# Mutations in a minibinder against the Lactococcus lactis Clp protease subunit

The target is the protease subunit of the ATP-dependent Clp proteases of Lactococcus lactis, and the sequence used may cover only part of the protein. The site centres on a largely hydrophobic helical surface flanked by loops.

Target sequence: MKRKEKIVKTLKFNGTIIPDALGPVYDFIKRSNVTPKTMTDFLENAKGEDVLLSMSSGGGEITAASDMYTALKKYPGKVNVEITGNSASAATIVMLGADHVAISPVHQ

Starting binder, 79 residues: DNDEEEIYREYRKLFKAIRAMRKYFKKTNDELYREVKKLEKKFMKMLKNGDPDDFKDNKRWFIDVLKKILGDVEDDDDQ

Computed backbone of the complex, before any changes:
């Protein structure tokens, strides 16, 4: 018998939640960020398949987080979130769009 | 040397960043909008003077100013 590999499309949701308009600034200073466009592009490429958000974000701009929440609620596939670091403030709004949320254990 | 094209590419990225901030703060924060306009004037002066030997110091200075302005927008400290 052969096991079938399963590949889950994963978004690395790391850094500050910002509006799309500030993307060029964060790119120039090379500071980690996530925008609504990052989310919608990822979900469009996932084509309704189940996805994973690998999240480490201290938050950011509330309106951008709300836009991401809306995109996740409209997504037809399952949305899982794995918290790999910090998750606070506006990032909790994004998590509310997920179907399942898990916290990664700390390695020793 | 052979990196003149890279210098122009970096200046275009910096111009895009300054312009994006100006447009965003025009709608959201008058005080920061005025600060970004001062920054834009300084960028245009730098381009007019056209001294490529100053590029590294100018880029570093602009990055430091951009980070300071963004610190007023973010919830987190940028350390």
């Amino acid at each position: 018998m052969k096991r079938k590999e399963k590949i889950v499309k994963t978004l690395k949701f790391n850094g500050t939640i910002i509006p799309d308009a500030l993307g060029p600034v964060y790119d120039f200073i090379k500071r980690s960020n996530v925008t609504p466009k990052t989310m919608t592009d990822f979900l469009e490429n996932a084509k309704g398949e189940d996805v994973l958000l690998s999240m480490s974000s201290g938050g950011g701009e509330i309106t951008a987080a709300s836009d991401m929440y809306t995109a996740l609620k409209k997504y037809p596939g399952k949305v899982n979130v794995e918290i790999t670091g910090n998750s606070a403030s506006a990032a909790t709004i994004v998590m509310l769009g997920a179907d399942h949320v898990a916290i990664s254990p700390v390695h020793q | 040397d052979n990196d003149e094209e890279e210098i122009y590419r970096e200046y275009r990225k910096l111009f895009k960043a300054i312009r994006a901030m100006r447009k965003y703060f025009k709608k959201t924060n008058d005080e920061l909008y005025r600060e970004v306009k001062k920054l834009e004037k300084k960028f245009m002066k730098m381009l007019k003077n056209g001294d490529p030997d100053d590029f590294k110091d100018n880029k570093r200075w602009f990055i430091d100013v951009l980070k300071k302005i963004l610190g007023d927008v973010e919830d987190d400290d940028d350390q």

Helices 1 and 3 of the binder close around target residues P24, V25, Y26, F28 and I29, with the target's T16 and R31 forming a polar edge. All structures and outcomes below come from computational prediction, and none has been measured experimentally. Each mutant is made from, and compared with, the current lead, which at first is the starting binder.

## K67Q

K67, on binder helix 3, rests against target I29 and lies near the like charge of target R31. With glutamine here, predicted binding is about the same, and the mutation is not kept. Q67 still touches I29, which suggests that the charge repulsion it removes costs little.

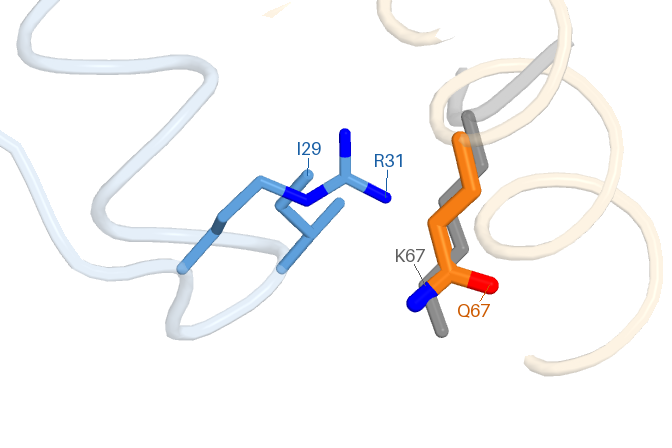
K67Q beside target I29 and R31, with the old side chain in gray, the new one in orange and target residues in blue. Here and below, any dashes link polar atoms that lie close in one sampled model; the text goes by what most predictions agree on, which may be fewer bonds.

## M21A, Y24K and I63V

On binder helix 1, M21 touches target V25 and Y24 covers target P19, A21 and L22, while I63 on helix 3 meets target F28 and I29. The mutant is predicted to bind far worse and is dropped. No reliable bound arrangement emerges. Each change removes hydrophobic surface, a plausible cause, but their shares cannot be separated.

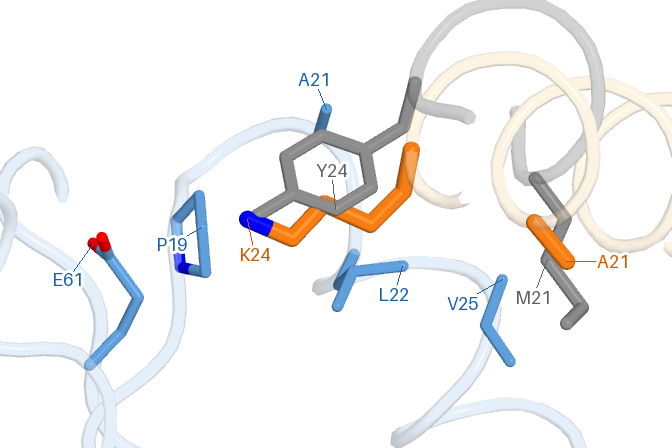
Y24K and M21A with target P19, A21, L22, V25 and E61.

## L14I

L14, on binder helix 1, lies against the ring of target F28. Exchanging it for isoleucine gives a predicted loss, so leucine stays. I14 still reaches F28, but binder A20 loses target P24 and binder K67 loses target I29. Branching closer to the backbone may alter how the helices settle on the site.

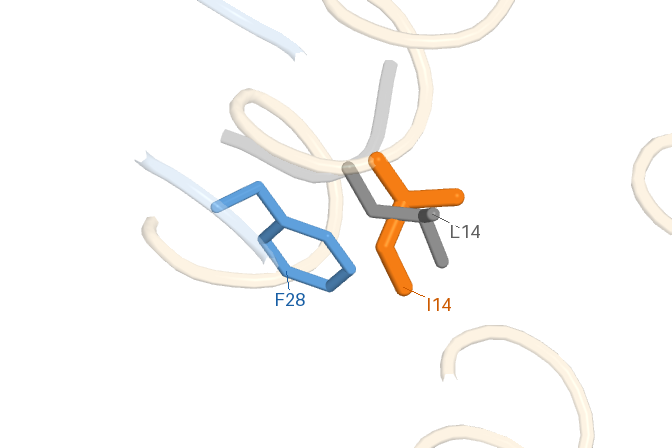
L14I next to target F28.

## M21A

This mutation shortens binder M21, which touches target V25, with no other change. The predicted effect is neutral, and the current lead stands. Alanine only grazes target L22 and V25, while binder L70 gains contact with target I29. The methionine appears dispensable, pointing to Y24K, I63V or the combination as the source of the earlier loss.

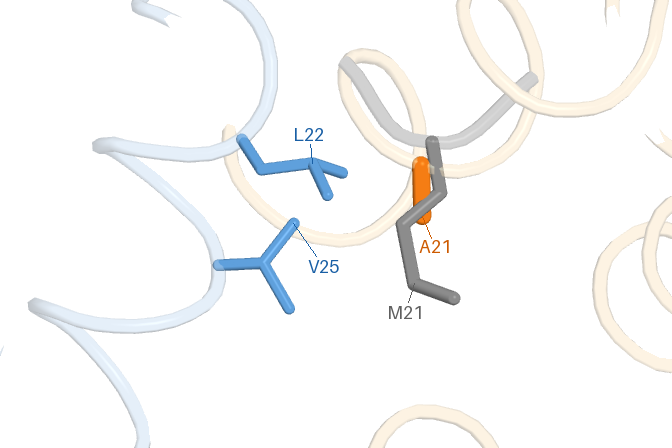
M21A with target L22 and V25.

## L14I, M21W and D78Q

Binder L14 and M21 contact target F28 and V25 respectively, and D78, in the binder's terminal loop, has no stable partner. A large predicted loss follows, and nothing is retained. The binder can no longer be placed with confidence. L14I is already unfavourable alone, and a bulky tryptophan may add crowding near V25.

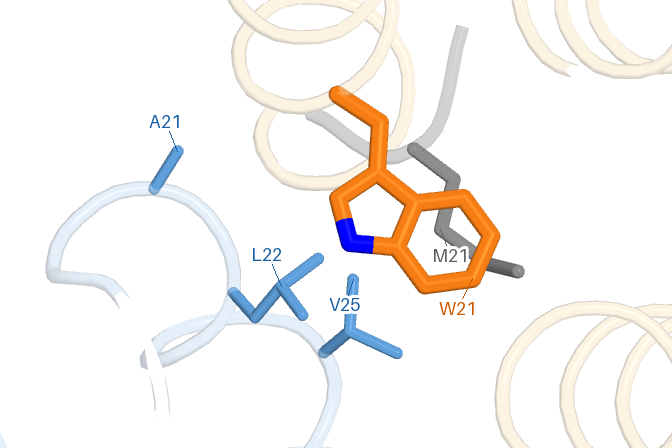
M21W with target A21, L22 and V25.

## A17K, L66M and L70V

Binder A17 sits against target V25 and F28, L66 against F28 and I29, and L70 against V25 and Y26. This mutant is expected to be a far weaker binder and is set aside. Its position on the target is uncertain. A long, charged lysine probably fits poorly in alanine's space, although either leucine replacement could also disturb the packing.

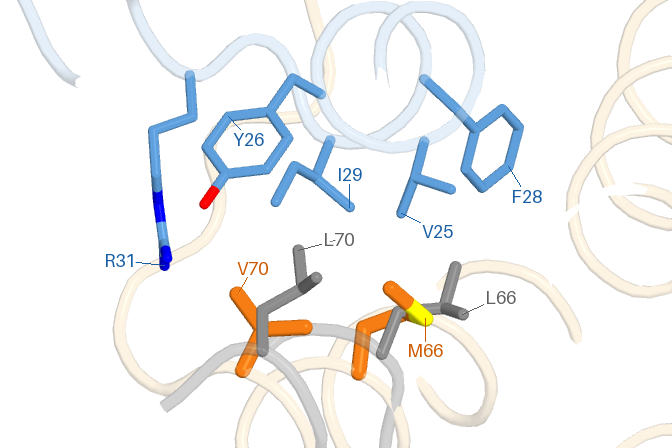
L70V and L66M, laid onto the earlier design's pose, with target V25, Y26, F28, I29 and R31.

## K13R, L14A and A17Q

K13, L14 and A17 of binder helix 1 all touch target F28, and A17 also meets target V25. The predicted effect is strongly negative, leaving the current lead in place. No dependable complex is modelled. Shrinking position 14 while enlarging position 17 may spoil the hollow that receives the F28 ring.

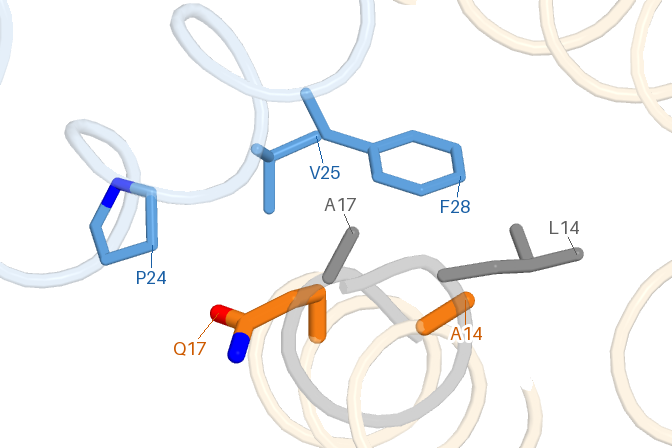
A17Q and L14A near target P24, V25 and F28.

## L70E

L70, on binder helix 3, lies over target V25 and Y26. The glutamate mutant is predicted to bind far worse and is discarded. This mutation alone leaves the binding mode unresolved. The likely reason is that a carboxylate must shed water to occupy this hydrophobic patch and gains little in return.

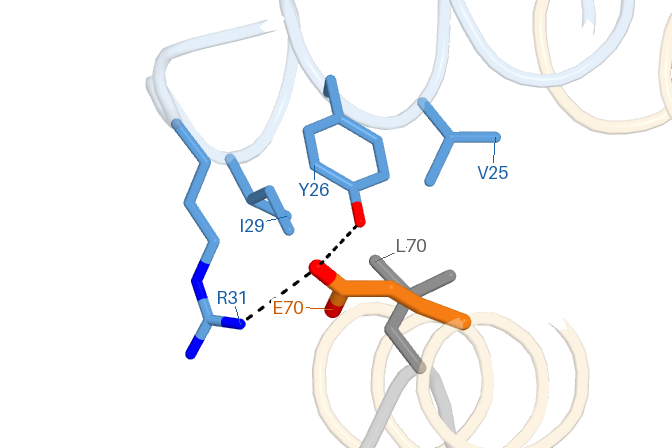
L70E among target V25, Y26, I29 and R31.

## G71D

G71, the next residue along binder helix 3, makes no consistent contact with the target. Aspartate brings a large predicted gain, and this mutant becomes the current lead. D71 forms a salt bridge with target R31. Binder E74 also gains a hydrogen bond to target T16, and binder D77 now touches target G60 and E61. Unlike the acid at position 70, this one displaces no hydrophobic side chain, and its pairing with R31 may anchor the end of the helix.

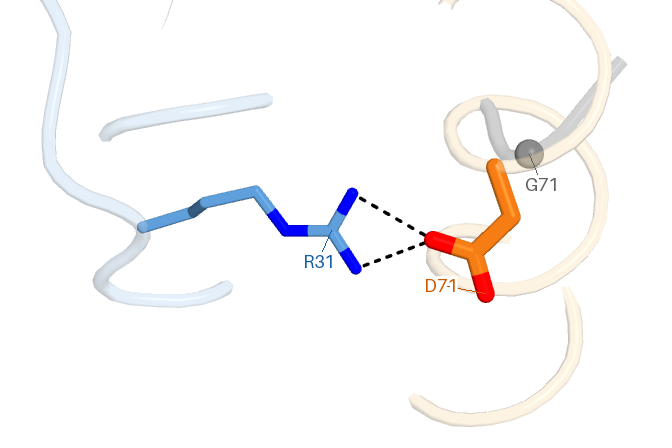
G71D beside target R31.

## A17T, I63Y and D71Q

Binder A17 contacts target V25 and F28, I63 contacts F28 and I29, and D71 pairs with R31. Together the mutations produce a large predicted loss and are not carried forward. The mutant has no well-defined placement. Glutamine cannot form the salt bridge, and the other changes bring bulk and hydroxyl groups to hydrophobic contacts, so any of them may contribute.

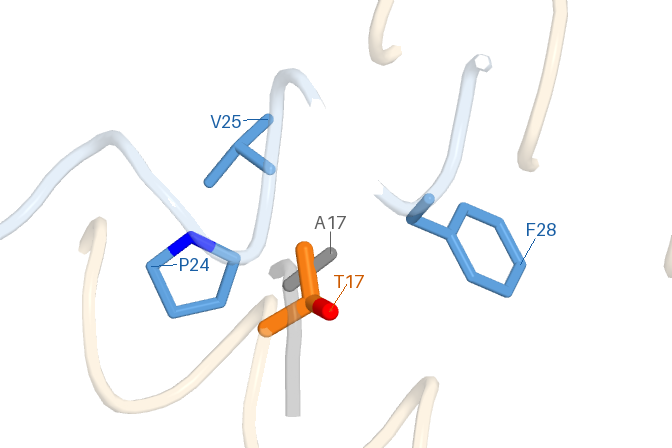
A17T with target P24, V25 and F28.

## K59R, L66F and K67L

Along binder helix 3, K59 touches target F28, L66 touches F28 and I29, and K67 touches I29. A far weaker binder is expected, so the current lead is unchanged. F66 keeps leucine's partners, but R59 only brushes target F28 and K30, and L67 scarcely reaches I29 and R31. The larger ring may hold its neighbours away from the target, though no mutant isolates that effect.

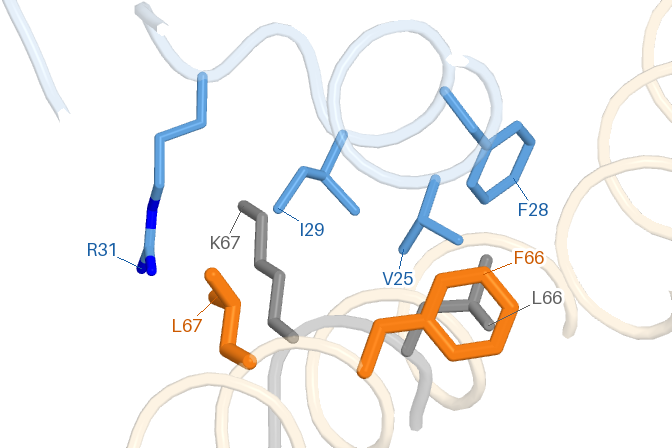
L66F and K67L with target V25, F28, I29 and R31.

## L14F

Here an aromatic ring replaces binder L14, which contacts target F28. The predicted effect is negative, and leucine is retained. F14 touches F28, but binder K59 no longer does. Space around the target ring seems limited, so extra bulk on one side may cost a contact on another.

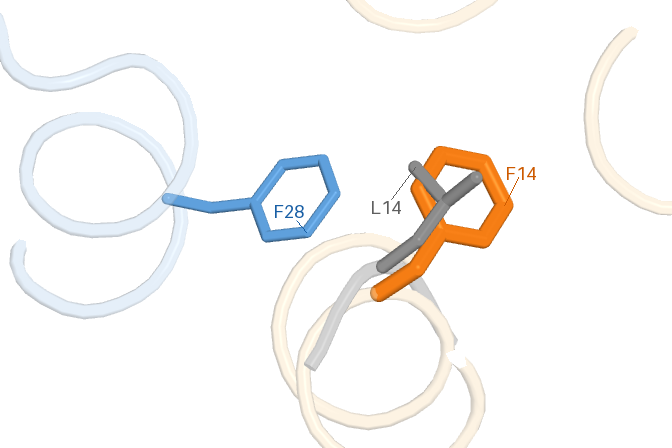
L14F next to target F28.

## L14D, A17R and L66K

Binder L14, A17 and L66 surround target F28, with A17 also on V25 and L66 on I29. The mutant is predicted to bind far worse and is not kept. It adopts a different pose, in which the new side chains still touch F28, and R17 also meets target P24 and D27 near the like charge of target K30. Lining a hydrophobic pocket with charges probably makes the original arrangement unfavourable.

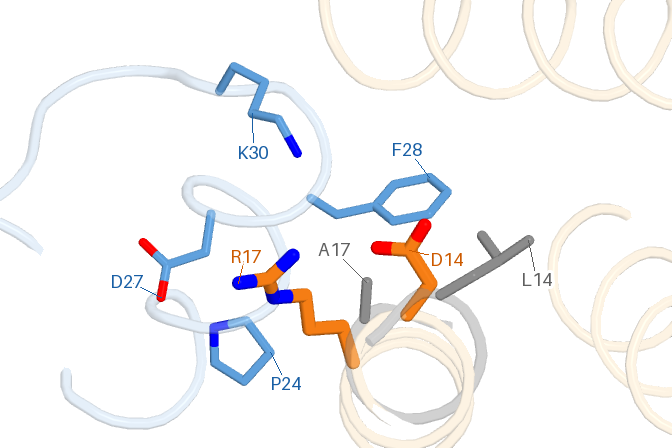
A17R and L14D with target P24, D27, F28 and K30, the old binder being laid onto the new pose.

## L14Q

This mutation puts a polar amide in place of binder L14, against target F28. The result is a predicted loss, and the current lead stands. Q14 keeps the contact and binder F62 gains one with F28, but binder A17 and K59 lose F28 and binder K67 loses I29. Since isoleucine and phenylalanine also fall short, leucine's shape seems to matter as well as its hydrophobicity.

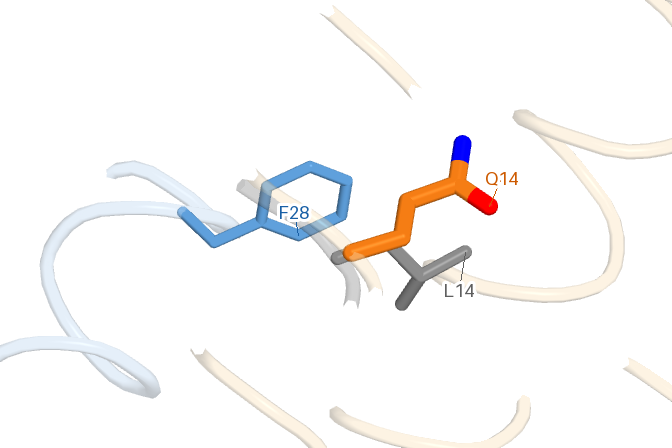
L14Q next to target F28.

## L14M, M21A and E74D

Binder L14 touches target F28 and M21 touches V25. E74, on helix 3, lies against target T16, hydrogen bonds to T16 and Y26, and forms a salt bridge with R31. The mutant is expected to be a much weaker binder and is dropped. M14 still meets F28, and binder A21 only skims L22 and V25. D74 holds Y26 and R31 but loses T16, perhaps because it is shorter. Binder A17 loses V25, and binder L66 loses F28 as F62 gains it. M21A is neutral in the starting binder, so the other mutations are the likelier causes.

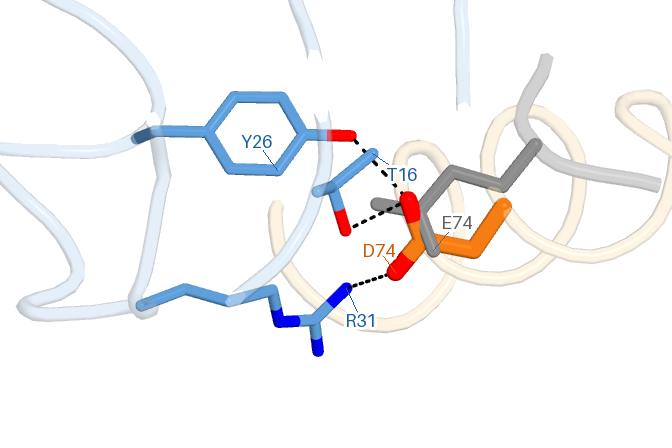
E74D with target T16, Y26 and R31.

## K16F

K16, on binder helix 1, makes only glancing contact with target P24. Phenylalanine leaves predicted binding essentially unchanged and is not adopted. F16 settles against P24, while binder A17 loses target F28. A contact gained at the rim may simply offset one lost at the centre.

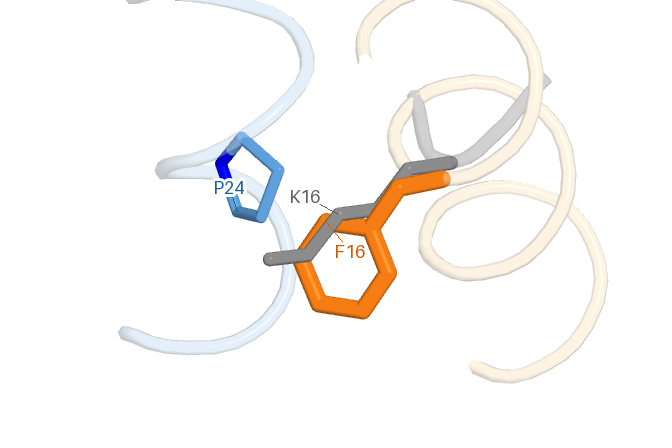
K16F beside target P24.

## I63F, D77I and D78F

Binder I63 contacts target F28 and I29, D77 at the end of helix 3 contacts target G60 and E61, and D78 lightly touches target G58 and S89. This mutant is predicted to bind better and becomes the current lead. F63 keeps isoleucine's partners, I77 has no lasting contact, and F78 lies against target T16, G60 and E61. Binder Q79 gains a backbone-to-backbone hydrogen bond with G60 and a backbone hydrogen bond to S89. Meanwhile binder L66 and K67 lose I29, and K67 again nears the like charge of R31. A better seated tail may outweigh these costs, but no single mutation can be credited.

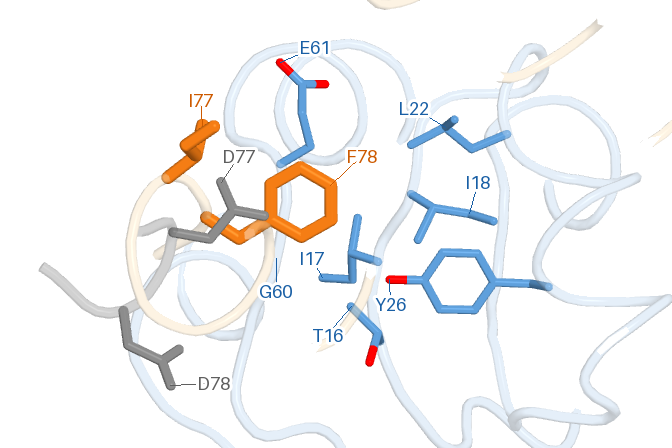
D78F and D77I with target T16, I17, I18, L22, Y26, G60 and E61, the old binder being laid onto the new pose.

## K13R, A17Q and E74I

Binder K13 touches target F28, A17 touches V25 and F28, and E74 bonds with T16, Y26 and R31. The predicted loss is large, and the mutations are rejected. No trustworthy bound structure is obtained. Isoleucine cannot make glutamate's polar interactions, and glutamine may crowd position 17. K13R and A17Q also occur together in an earlier mutant with a large predicted loss, so E74I need not be responsible.

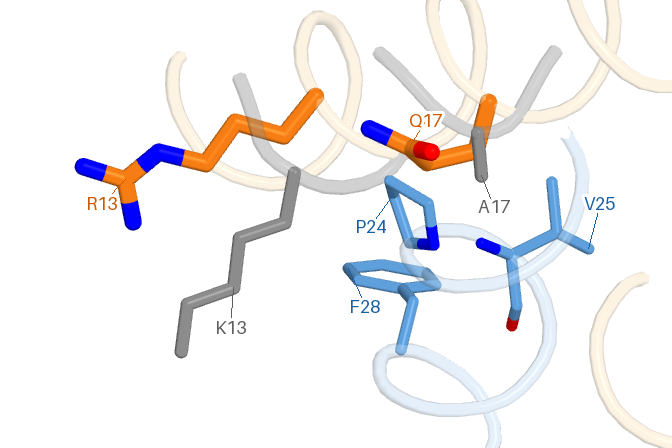
A17Q and K13R near target P24, V25 and F28.

## Final design: I63F, G71D, D77I and D78F

The best design overall combines G71D with I63F, D77I and D78F. It is predicted to bind far better than the starting binder, and its interface is modelled with confidence.

Final sequence: DNDEEEIYREYRKLFKAIRAMRKYFKKTNDELYREVKKLEKKFMKMLKNGDPDDFKDNKRWFFDVLKKILDDVEDDIFQ

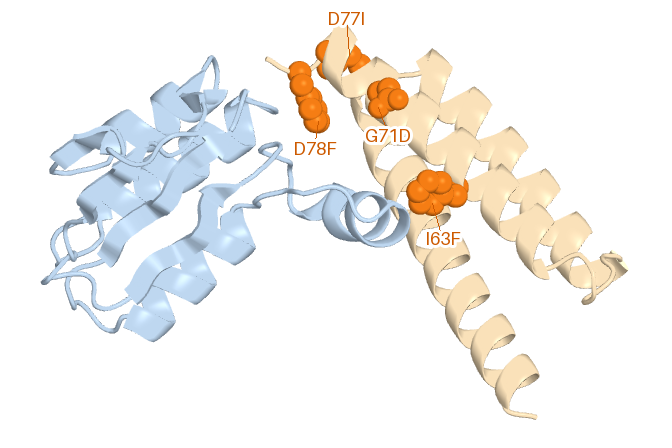
The whole final complex, with the target in pale blue, the binder in pale orange and side chains that differ from the start as orange spheres.

## What the predictions favour

The predictions favour a close-fitting hydrophobic surface around target V25, Y26, F28 and I29, supplied by binder L14, A17, F63, L66 and L70 and bordered by K13 and K59. Leucine is preferred at position 14 over each single replacement tried, and glutamate at position 70 is strongly disfavoured. Alanine looks safest at position 17, since every larger residue accompanies a large predicted loss, though always alongside other mutations. Binder Y24 extends the surface to target P19 and L22, whereas positions 16, 21 and 67 each tolerate a substitution with little predicted effect.

At the polar edge, the predictions favour acidic side chains facing target R31: aspartate at binder position 71, the clearest single gain, and glutamate at 74, which also reaches target T16 and Y26. They also favour a tail that lays F78 on target T16, G60 and E61, with support only from a combined mutant. The changes to avoid are new charges within the hydrophobic centre, extra bulk on helix 1 facing F28, and removal of the acids that pair with R31.